# Fitting a minibinder to a STAS domain

A tyrosine stands out on one helix of the target, a STAS domain-containing protein from Micromonospora. Its large ring lies among small side chains, in a site completed by nearby loops and a largely hydrophobic stretch of another helix.

Target sequence: MSDEQPIMWLSCHPGTDVTRISVAGELDLSNAHLLTELVETTVAASAPLVVIDLSEVSFFGAYGTSALVLAQRVLTGHGRRLILHRPSPLVRRVLGVTGTLAAFEVVDRPALPAVDHGSARPVVPMGSES

The binder was an 81-residue miniprotein with an N-terminal loop and two helices.

Starting sequence: NNYGGYNMTKKEAEAALAFEKFALKIVKLQIERAKERVEEARKISKEALKKAEDRLEHLKTLKIILKRYIKFLEEEIEEMN

The two are predicted to dock like this:
Amino acid sequence: MSDEQPIMWLSCHPGTDVTRISVAGELDLSNAHLLTELVETTVAASAPLVVIDLSEVSFFGAYGTSALVLAQRVLTGHGRRLILHRPSPLVRRVLGVTGTLAAFEVVDRPALPAVDHGSARPVVPMGSES
Amino acid sequence: NNYGGYNMTKKEAEAALAFEKFALKIVKLQIERAKERVEEARKISKEALKKAEDRLEHLKTLKIILKRYIKFLEEEIEEMN
């Protein structure tokens, strides 16, 4: 078992406001479909915002790029918003040269662009916002 | 070779190129199979046809992505002389 370690890890952390998917390691033709399948199987129960954390990706190419494009199509088809969080310089470069980077919302900082957390106040329980 | 804080050795670029060229070979076969599946799905239902056509479109997009990345890798390797 120790000599058959996976070269890529996926995890999914569901939440009310944000669903976070983390990708680590080498995303290639042998495993990129697993990311797409994870998105497909979780989208119905996912939060309105889905974040794919790419900060630990060490190999990325065309199959990884296609997996992100397919994930976006699935998510937007279900009315979800996708953010790519902290793509490594490698991932960002590959997305750029393949002509796909502009199609994604990318956040490079630790904090996500969403909620005012300022006072640790009780959550406003209703969607009274327009 | 301006990677913007990204450094790939020639050996790494050559390995990536070999992987992506193999992947291109695979996706070309997948496109041919997907075309056959469109023809089969046309005989089944409009829903099956839509699904098969979407798959074919996605594979064609992947092929474009592959060709762009392969070209980039070939150019990077040439610059590393």
């Amino acid at each position: 078992m120790s000599d058959e370690q996976p070269i890529m890890w996926l995890s999914c952390h569901p939440g009310t406001d944000v669903t976070r998917i983390s990708v680590a390691g080498e995303l290639d033709l042998s495993n990129a479909h697993l990311l797409t399948e994870l998105v497909e199987t979780t989208v119905a129960a996912s939060a309105p915002l889905v974040v794919i954390d790419l900060s630990e990706v060490s190999f990325f190419g065309a199959y990884g790029t296609s997996a992100l494009v397919l994930a976006q199509r699935v998510l937007t088809g279900h009315g979800r918003r996708l953010i790519l969080h902290r793509p490594s310089p490698l991932v960002r470069r590959v997305l750029g040269v393949t002509g796909t980077l502009a199609a994604f919302e990318v956040v490079d900082r630790p904090a996500l662009p969403a909620v005012d957390h300022g006072s640790a106040r009780p959550v406003v329980p209703m969607g009274s916002e327009s | 070779n301006n990677y913007g804080g990204y450094n790939m050795t020639k050996k790494e670029a050559e390995a990536a190129l070999a992987f992506e060229k193999f992947a291109l070979k695979i996706v070309k076969l997948q496109i041919e199979r997907a075309k056959e599946r469109v023809e089969e799905a046309r005989k089944i239902s409009k829903e099956a046809l839509k699904k098969a056509e979407d798959r074919l479109e996605h594979l064609k997009t992947l092929k474009i992505i592959l060709k762009r990345y392969i070209k980039f890798l070939e150019e990077e390797i040439e610059e590393m002389n």

All structures and outcomes here came from computation, not from experiment. Each candidate was made from the best design so far, the incumbent, and its mutations were carried forward only if it outperformed that design.

## 1. E20M, E57R, L66Y

Binder Leu66, on helix 2, rested against target Ala62. Binder Glu20, on helix 1, grazed target Phe59, Gly61 and Ala62, while Glu57, on helix 2, grazed target Arg73.

Computed binding went down sharply, and no reliable pose emerged. Tyrosine may have been too bulky beside target Ala62, although the three effects could not be separated.

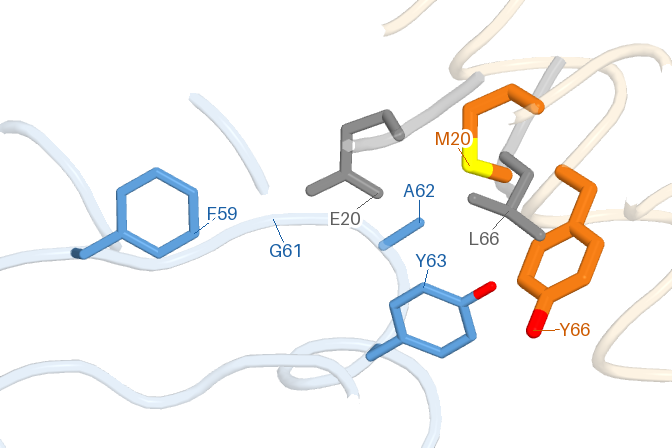
L66Y and E20M, with old side chains in gray, new ones in orange, and target Phe59, Gly61, Ala62 and Tyr63 in blue. In every panel, a dashed line is a polar contact in that particular model; the text follows the consensus of the predictions, so the two can differ.

## 2. F19Y

On binder helix 1, Phe19 only brushed target Leu29. The mutation added a hydroxyl to its ring.

This candidate outperformed the start in silico and became the incumbent. Tyr19 lay against target Asp28, Leu29 and Phe59 and hydrogen-bonded to the Leu29 backbone. Loops often leave backbone groups available, and this bond probably anchored the ring against them.

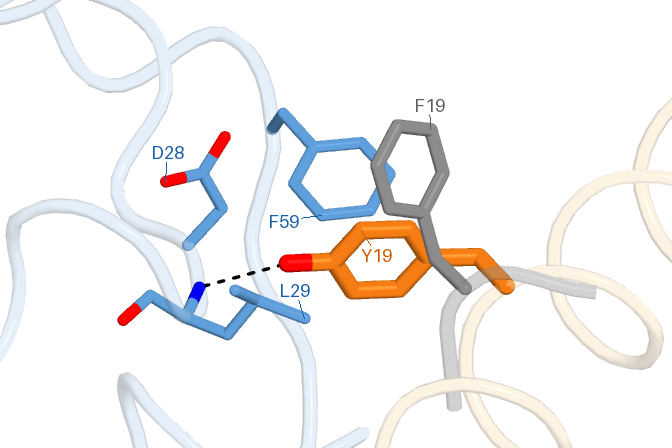
F19Y beside target Asp28, Leu29 and Phe59.

## 3. L62P, L66F, R68F

All three mutations fell on binder helix 2. Leu62 touched target Ala62, Tyr63 and Ser66, Leu66 touched target Ala62, and Arg68 lay against target Thr98 and hydrogen-bonded to its backbone.

The candidate underperformed badly in silico. Pro62 lost target Ala62, Phe66 added target Tyr63, and Phe68 made no lasting contact. Binder Ala23 shifted from target Tyr63 to Leu29. Proline lacks a backbone amide hydrogen and may have distorted the helix, though it was not tested alone.

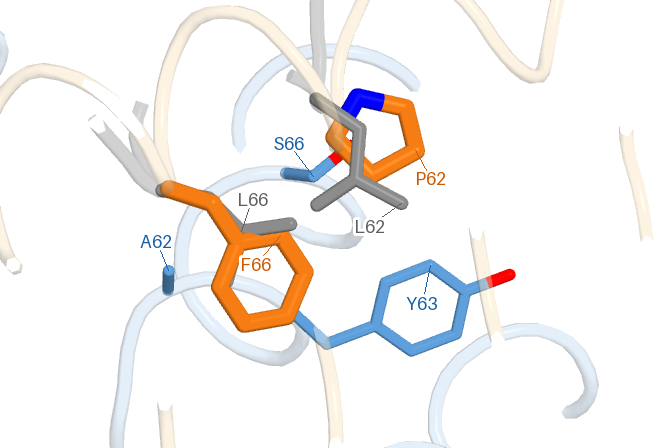
L62P and L66F with target Ala62, Tyr63 and Ser66.

## 4. R68I

Binder Arg68, which both touched and hydrogen-bonded to target Thr98, became isoleucine.

Computed binding was essentially unchanged, so the incumbent stayed. Ile68 kept the packing without the bond, and binder Tyr3 gained contact with target Arg92. Nonpolar contact at position 68 appeared to be an adequate substitute.

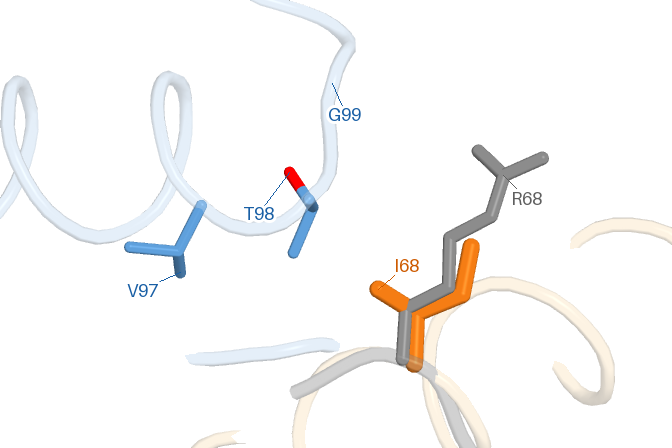
R68I near target Val97, Thr98 and Gly99.

## 5. N1V, R68E

Asn1, at the tip of the binder's loop, had no stable partner. The second mutation reversed the charge of Arg68, next to target Thr98.

Computed binding went down. Val1 found no partner either, and Glu68 only skimmed target Val97 and Thr98. The likelier cause was position 68, which lost both its bond and its close packing.

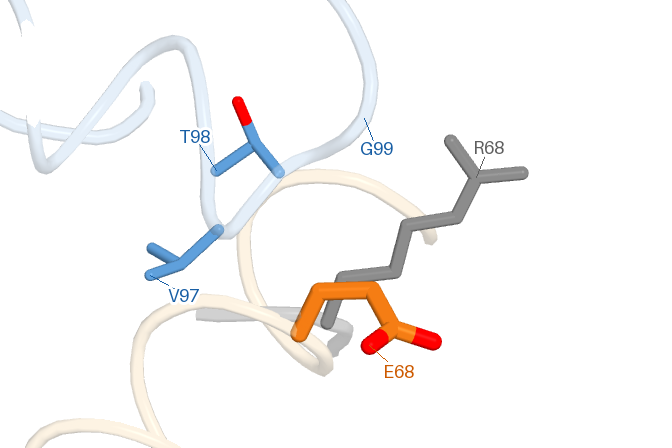
R68E near target Val97, Thr98 and Gly99.

## 6. N2E, Y19W, R68Q

In the binder, Asn2 made no lasting contact, Tyr19 met target Asp28, Leu29 and Phe59, and Arg68 held target Thr98.

In silico, this combination underperformed by a wide margin. Glu2 stayed free, while Trp19 kept only target Leu29 and Gln68 kept target Thr98, both without hydrogen bonds. Binder Glu20 also lost a bond it had made to the backbone of target Ala62. Tryptophan plausibly could not reproduce the fit of tyrosine, but the other mutations may have contributed.

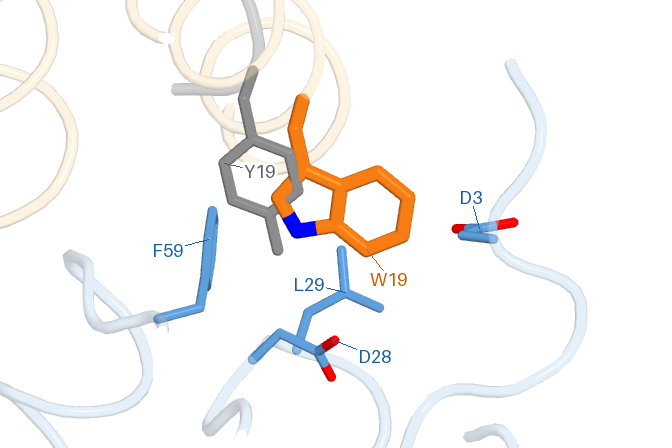
Y19W with target Asp3, Asp28, Leu29 and Phe59.

## 7. N1D, Y19H, E20P

Binder Tyr19 and Glu20 hydrogen-bonded to the target backbone at Leu29 and Ala62, respectively. Binder Asn1 had no regular contact.

Computed binding fell steeply, and the binder could not be placed with confidence. Histidine has a shorter reach than tyrosine, and proline may have disturbed helix 1 right beside it.

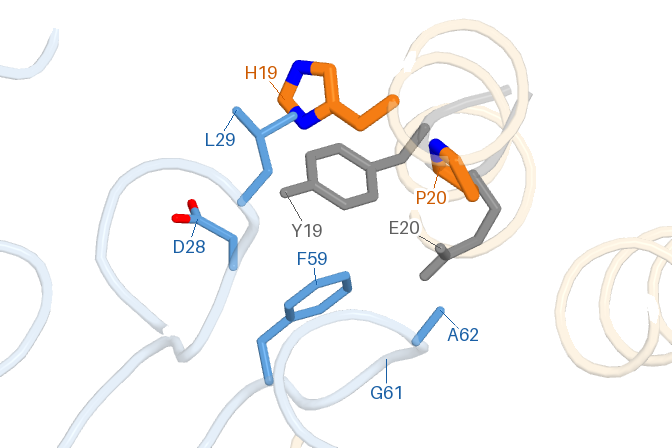
Y19H and E20P with target Asp28, Leu29, Phe59, Gly61 and Ala62.

## 8. Y19D, A23W

On binder helix 1, Tyr19 covered target Asp28, Leu29 and Phe59. One turn along, Ala23 sat against target Tyr63.

The pair greatly underperformed in silico, leaving the pose uncertain. Aspartate would remove the ring and bring negative charge near target Asp28, while tryptophan could crowd target Tyr63. Either might have sufficed.

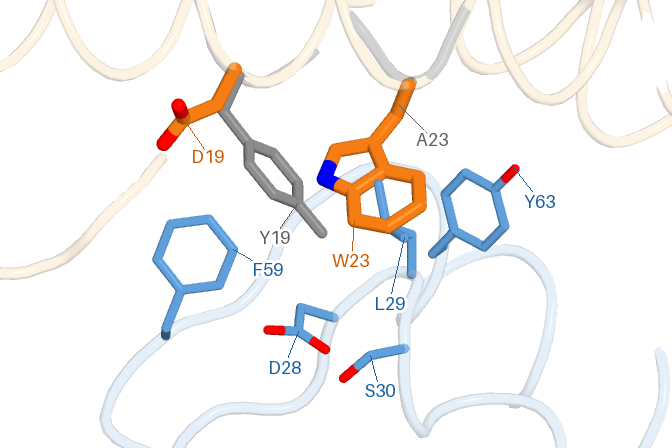
Y19D and A23W laid onto the incumbent's pose, with target Asp28, Leu29, Ser30, Phe59 and Tyr63.

## 9. Y3R, A23Q, R68T

Binder Tyr3 lightly touched target Pro89, Ala23 met target Tyr63, and Arg68 engaged target Thr98.

A large drop in computed binding followed, with no dependable pose. Possible causes included crowding by Gln23 and repulsion between Arg3 and target Arg92 or Arg93, but no contacts were available to settle the matter.

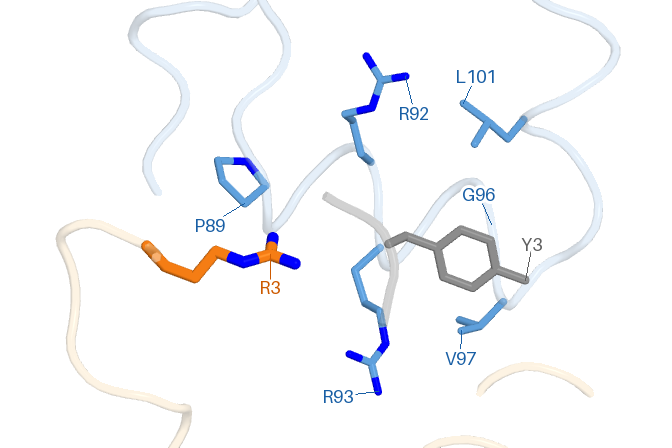
Y3R laid onto the incumbent's pose, near target Pro89, Arg92 and Arg93.

## 10. L66F

Binder Leu66, which rested on target Ala62, was now mutated alone.

Computed binding went far down. Phe66 reached both Ala62 and Tyr63 of the target, but neighbouring binder Ile65 lost target Ser66. The ring probably wedged the helices apart, a reading consistent with candidates 1 and 3, which also had aromatics here. An added contact need not mean a better fit.

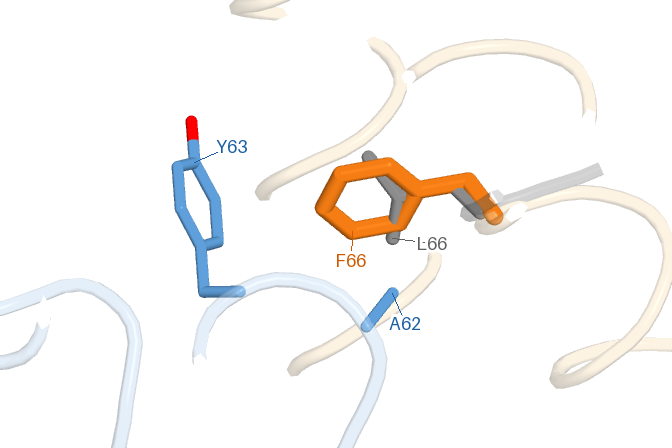
L66F beside target Ala62 and Tyr63.

## 11. Y6E

In the binder's loop, Tyr6 lay on target Pro89, and its backbone hydrogen-bonded to target Arg93.

The candidate underperformed the incumbent in silico. Glu6 kept neither interaction, despite the positive charge nearby. Aromatic rings pack well on proline, and that pairing may have held the loop in place.

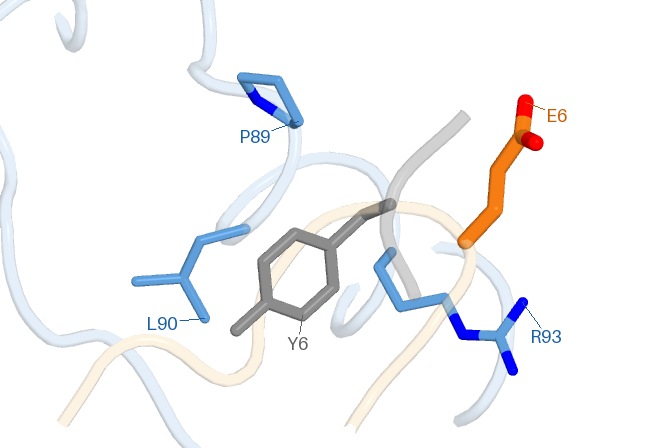
Y6E with target Pro89, Leu90 and Arg93.

## 12. T61Q, F72D

On binder helix 2, Thr61 had no consistent partner, whereas Phe72 leaned on target Arg93 and Val97.

Here computed binding declined. Gln61 just reached target Arg73, and Asp72 formed a salt bridge with target Arg93 while still touching Val97. The bridge perhaps failed to repay the cost of placing a charge against valine, although T61Q could not be excluded.

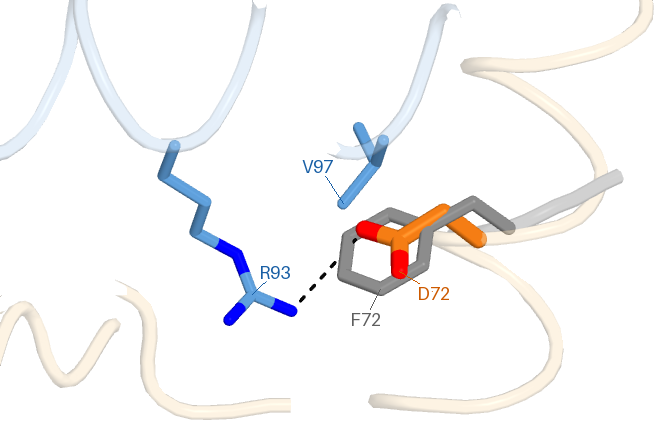
F72D beside target Arg93 and Val97.

## 13. R68N

A short polar side chain replaced binder Arg68, the partner of target Thr98.

In silico, the mutant underperformed. Asn68 made only glancing contact with target Val97 and Thr98. Like glutamate, and unlike isoleucine, it gave up the packing as well as the hydrogen bond, which probably explained the loss.

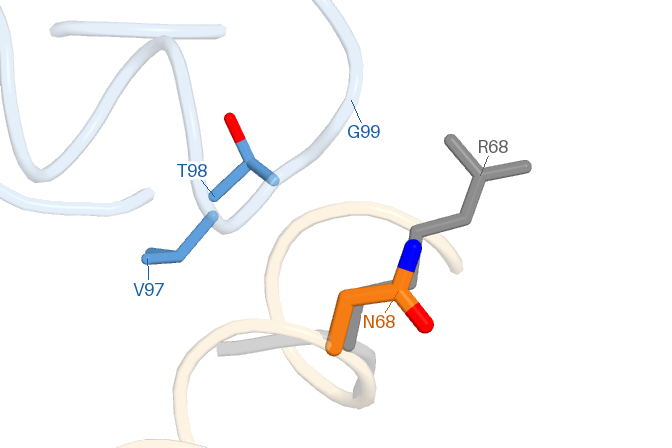
R68N near target Val97, Thr98 and Gly99.

## 14. R68I, Y69G

Binder Arg68 contacted target Thr98, and its neighbour Tyr69 spanned target Gly61, Val94 and Val97.

Computed binding dropped heavily, and no convincing pose remained. Since R68I alone had been neutral, Y69G was the likely cause. Glycine would leave the hydrophobic patch uncovered and could also loosen helix 2.

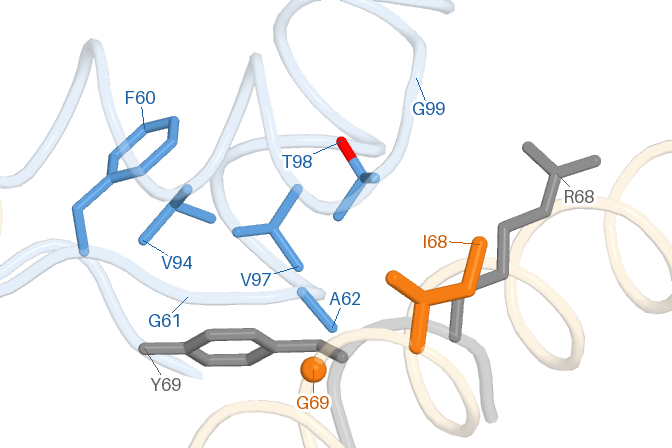
Y69G and R68I with target residues including Gly61, Val94, Val97 and Thr98.

## 15. I26V, F72V

Ile26, on binder helix 1, grazed target Tyr63. Phe72, on helix 2, lay against target Arg93 and Val97.

Computed binding went up, and both mutations joined F19Y in the new incumbent. Val26 still grazed target Tyr63, and Val72 kept only target Val97. The contacts did not explain the gain, and neither mutation was tested alone.

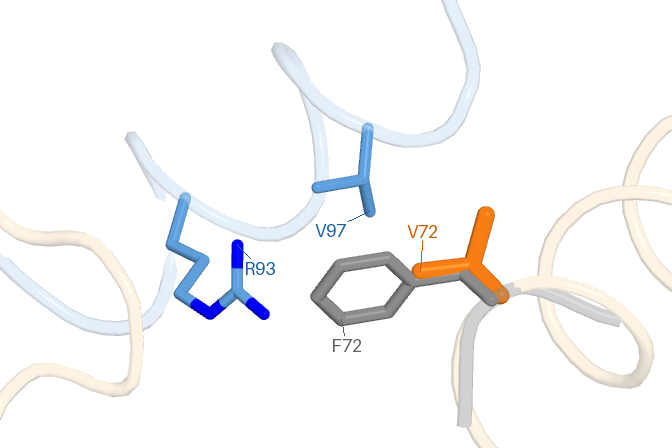
F72V beside target Arg93 and Val97.

## 16. V27A, L62V, R68I

Binder Val27, on helix 1, brushed target Tyr63. Leu62 touched target Ala62, Tyr63 and Ser66, and Arg68 hydrogen-bonded to the backbone of target Thr98.

The candidate outperformed the incumbent in silico, and all three mutations were kept. Ala27 still brushed target Tyr63, Val62 retained target Tyr63 and Ser66, and Ile68 rested on target Thr98. Smaller side chains around the target tyrosine may have let the helices settle, but no single mutation could be credited.

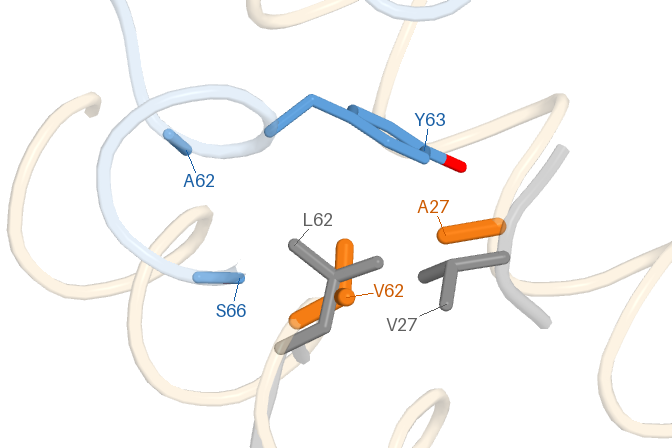
L62V and V27A with target Ala62, Tyr63 and Ser66.

## What this target wants from a binder

Candidate 16 was the best overall, with computed binding far above that of the start. It carried F19Y, I26V, V27A, L62V, R68I and F72V, and its interface was predicted with confidence.

Final sequence: NNYGGYNMTKKEAEAALAYEKFALKVAKLQIERAKERVEEARKISKEALKKAEDRLEHLKTVKIILKIYIKVLEEEIEEMN

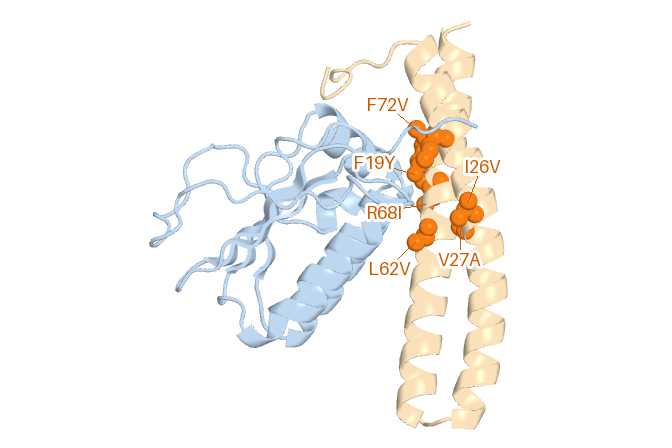
The final complex, with the target in pale blue, the binder in pale orange and side chains that differ from the start as orange spheres.

The predictions favored three binder tyrosines: Tyr19 on the target's loops, bonded to the Leu29 backbone; Tyr69 across target Gly61, Val94, Val97 and Thr98; and Tyr6 on target Pro89.

Along the target helix bearing Ala62, Tyr63 and Ser66, they favored small or medium aliphatic side chains, namely binder Ala23, Val62, Ile65 and Leu66. Isoleucine or arginine at binder position 68 suited target Thr98, and valine at 72 sufficed against target Val97. The final model also placed binder Phe22 on target Leu29 and His58 on target Ser66 and Leu70, with a hydrogen bond from Gln30 to target Tyr63 and a salt bridge from Glu76 to target Arg93. Those four positions were never varied.

The predictions disfavored an aromatic ring at binder position 66, glutamate at 6, asparagine at 68 and glycine at 69. Less certainly, because these mutations came in groups, they argued against helix prolines, bulk at 23, acidic residues at 68 or 72, and replacing Tyr19.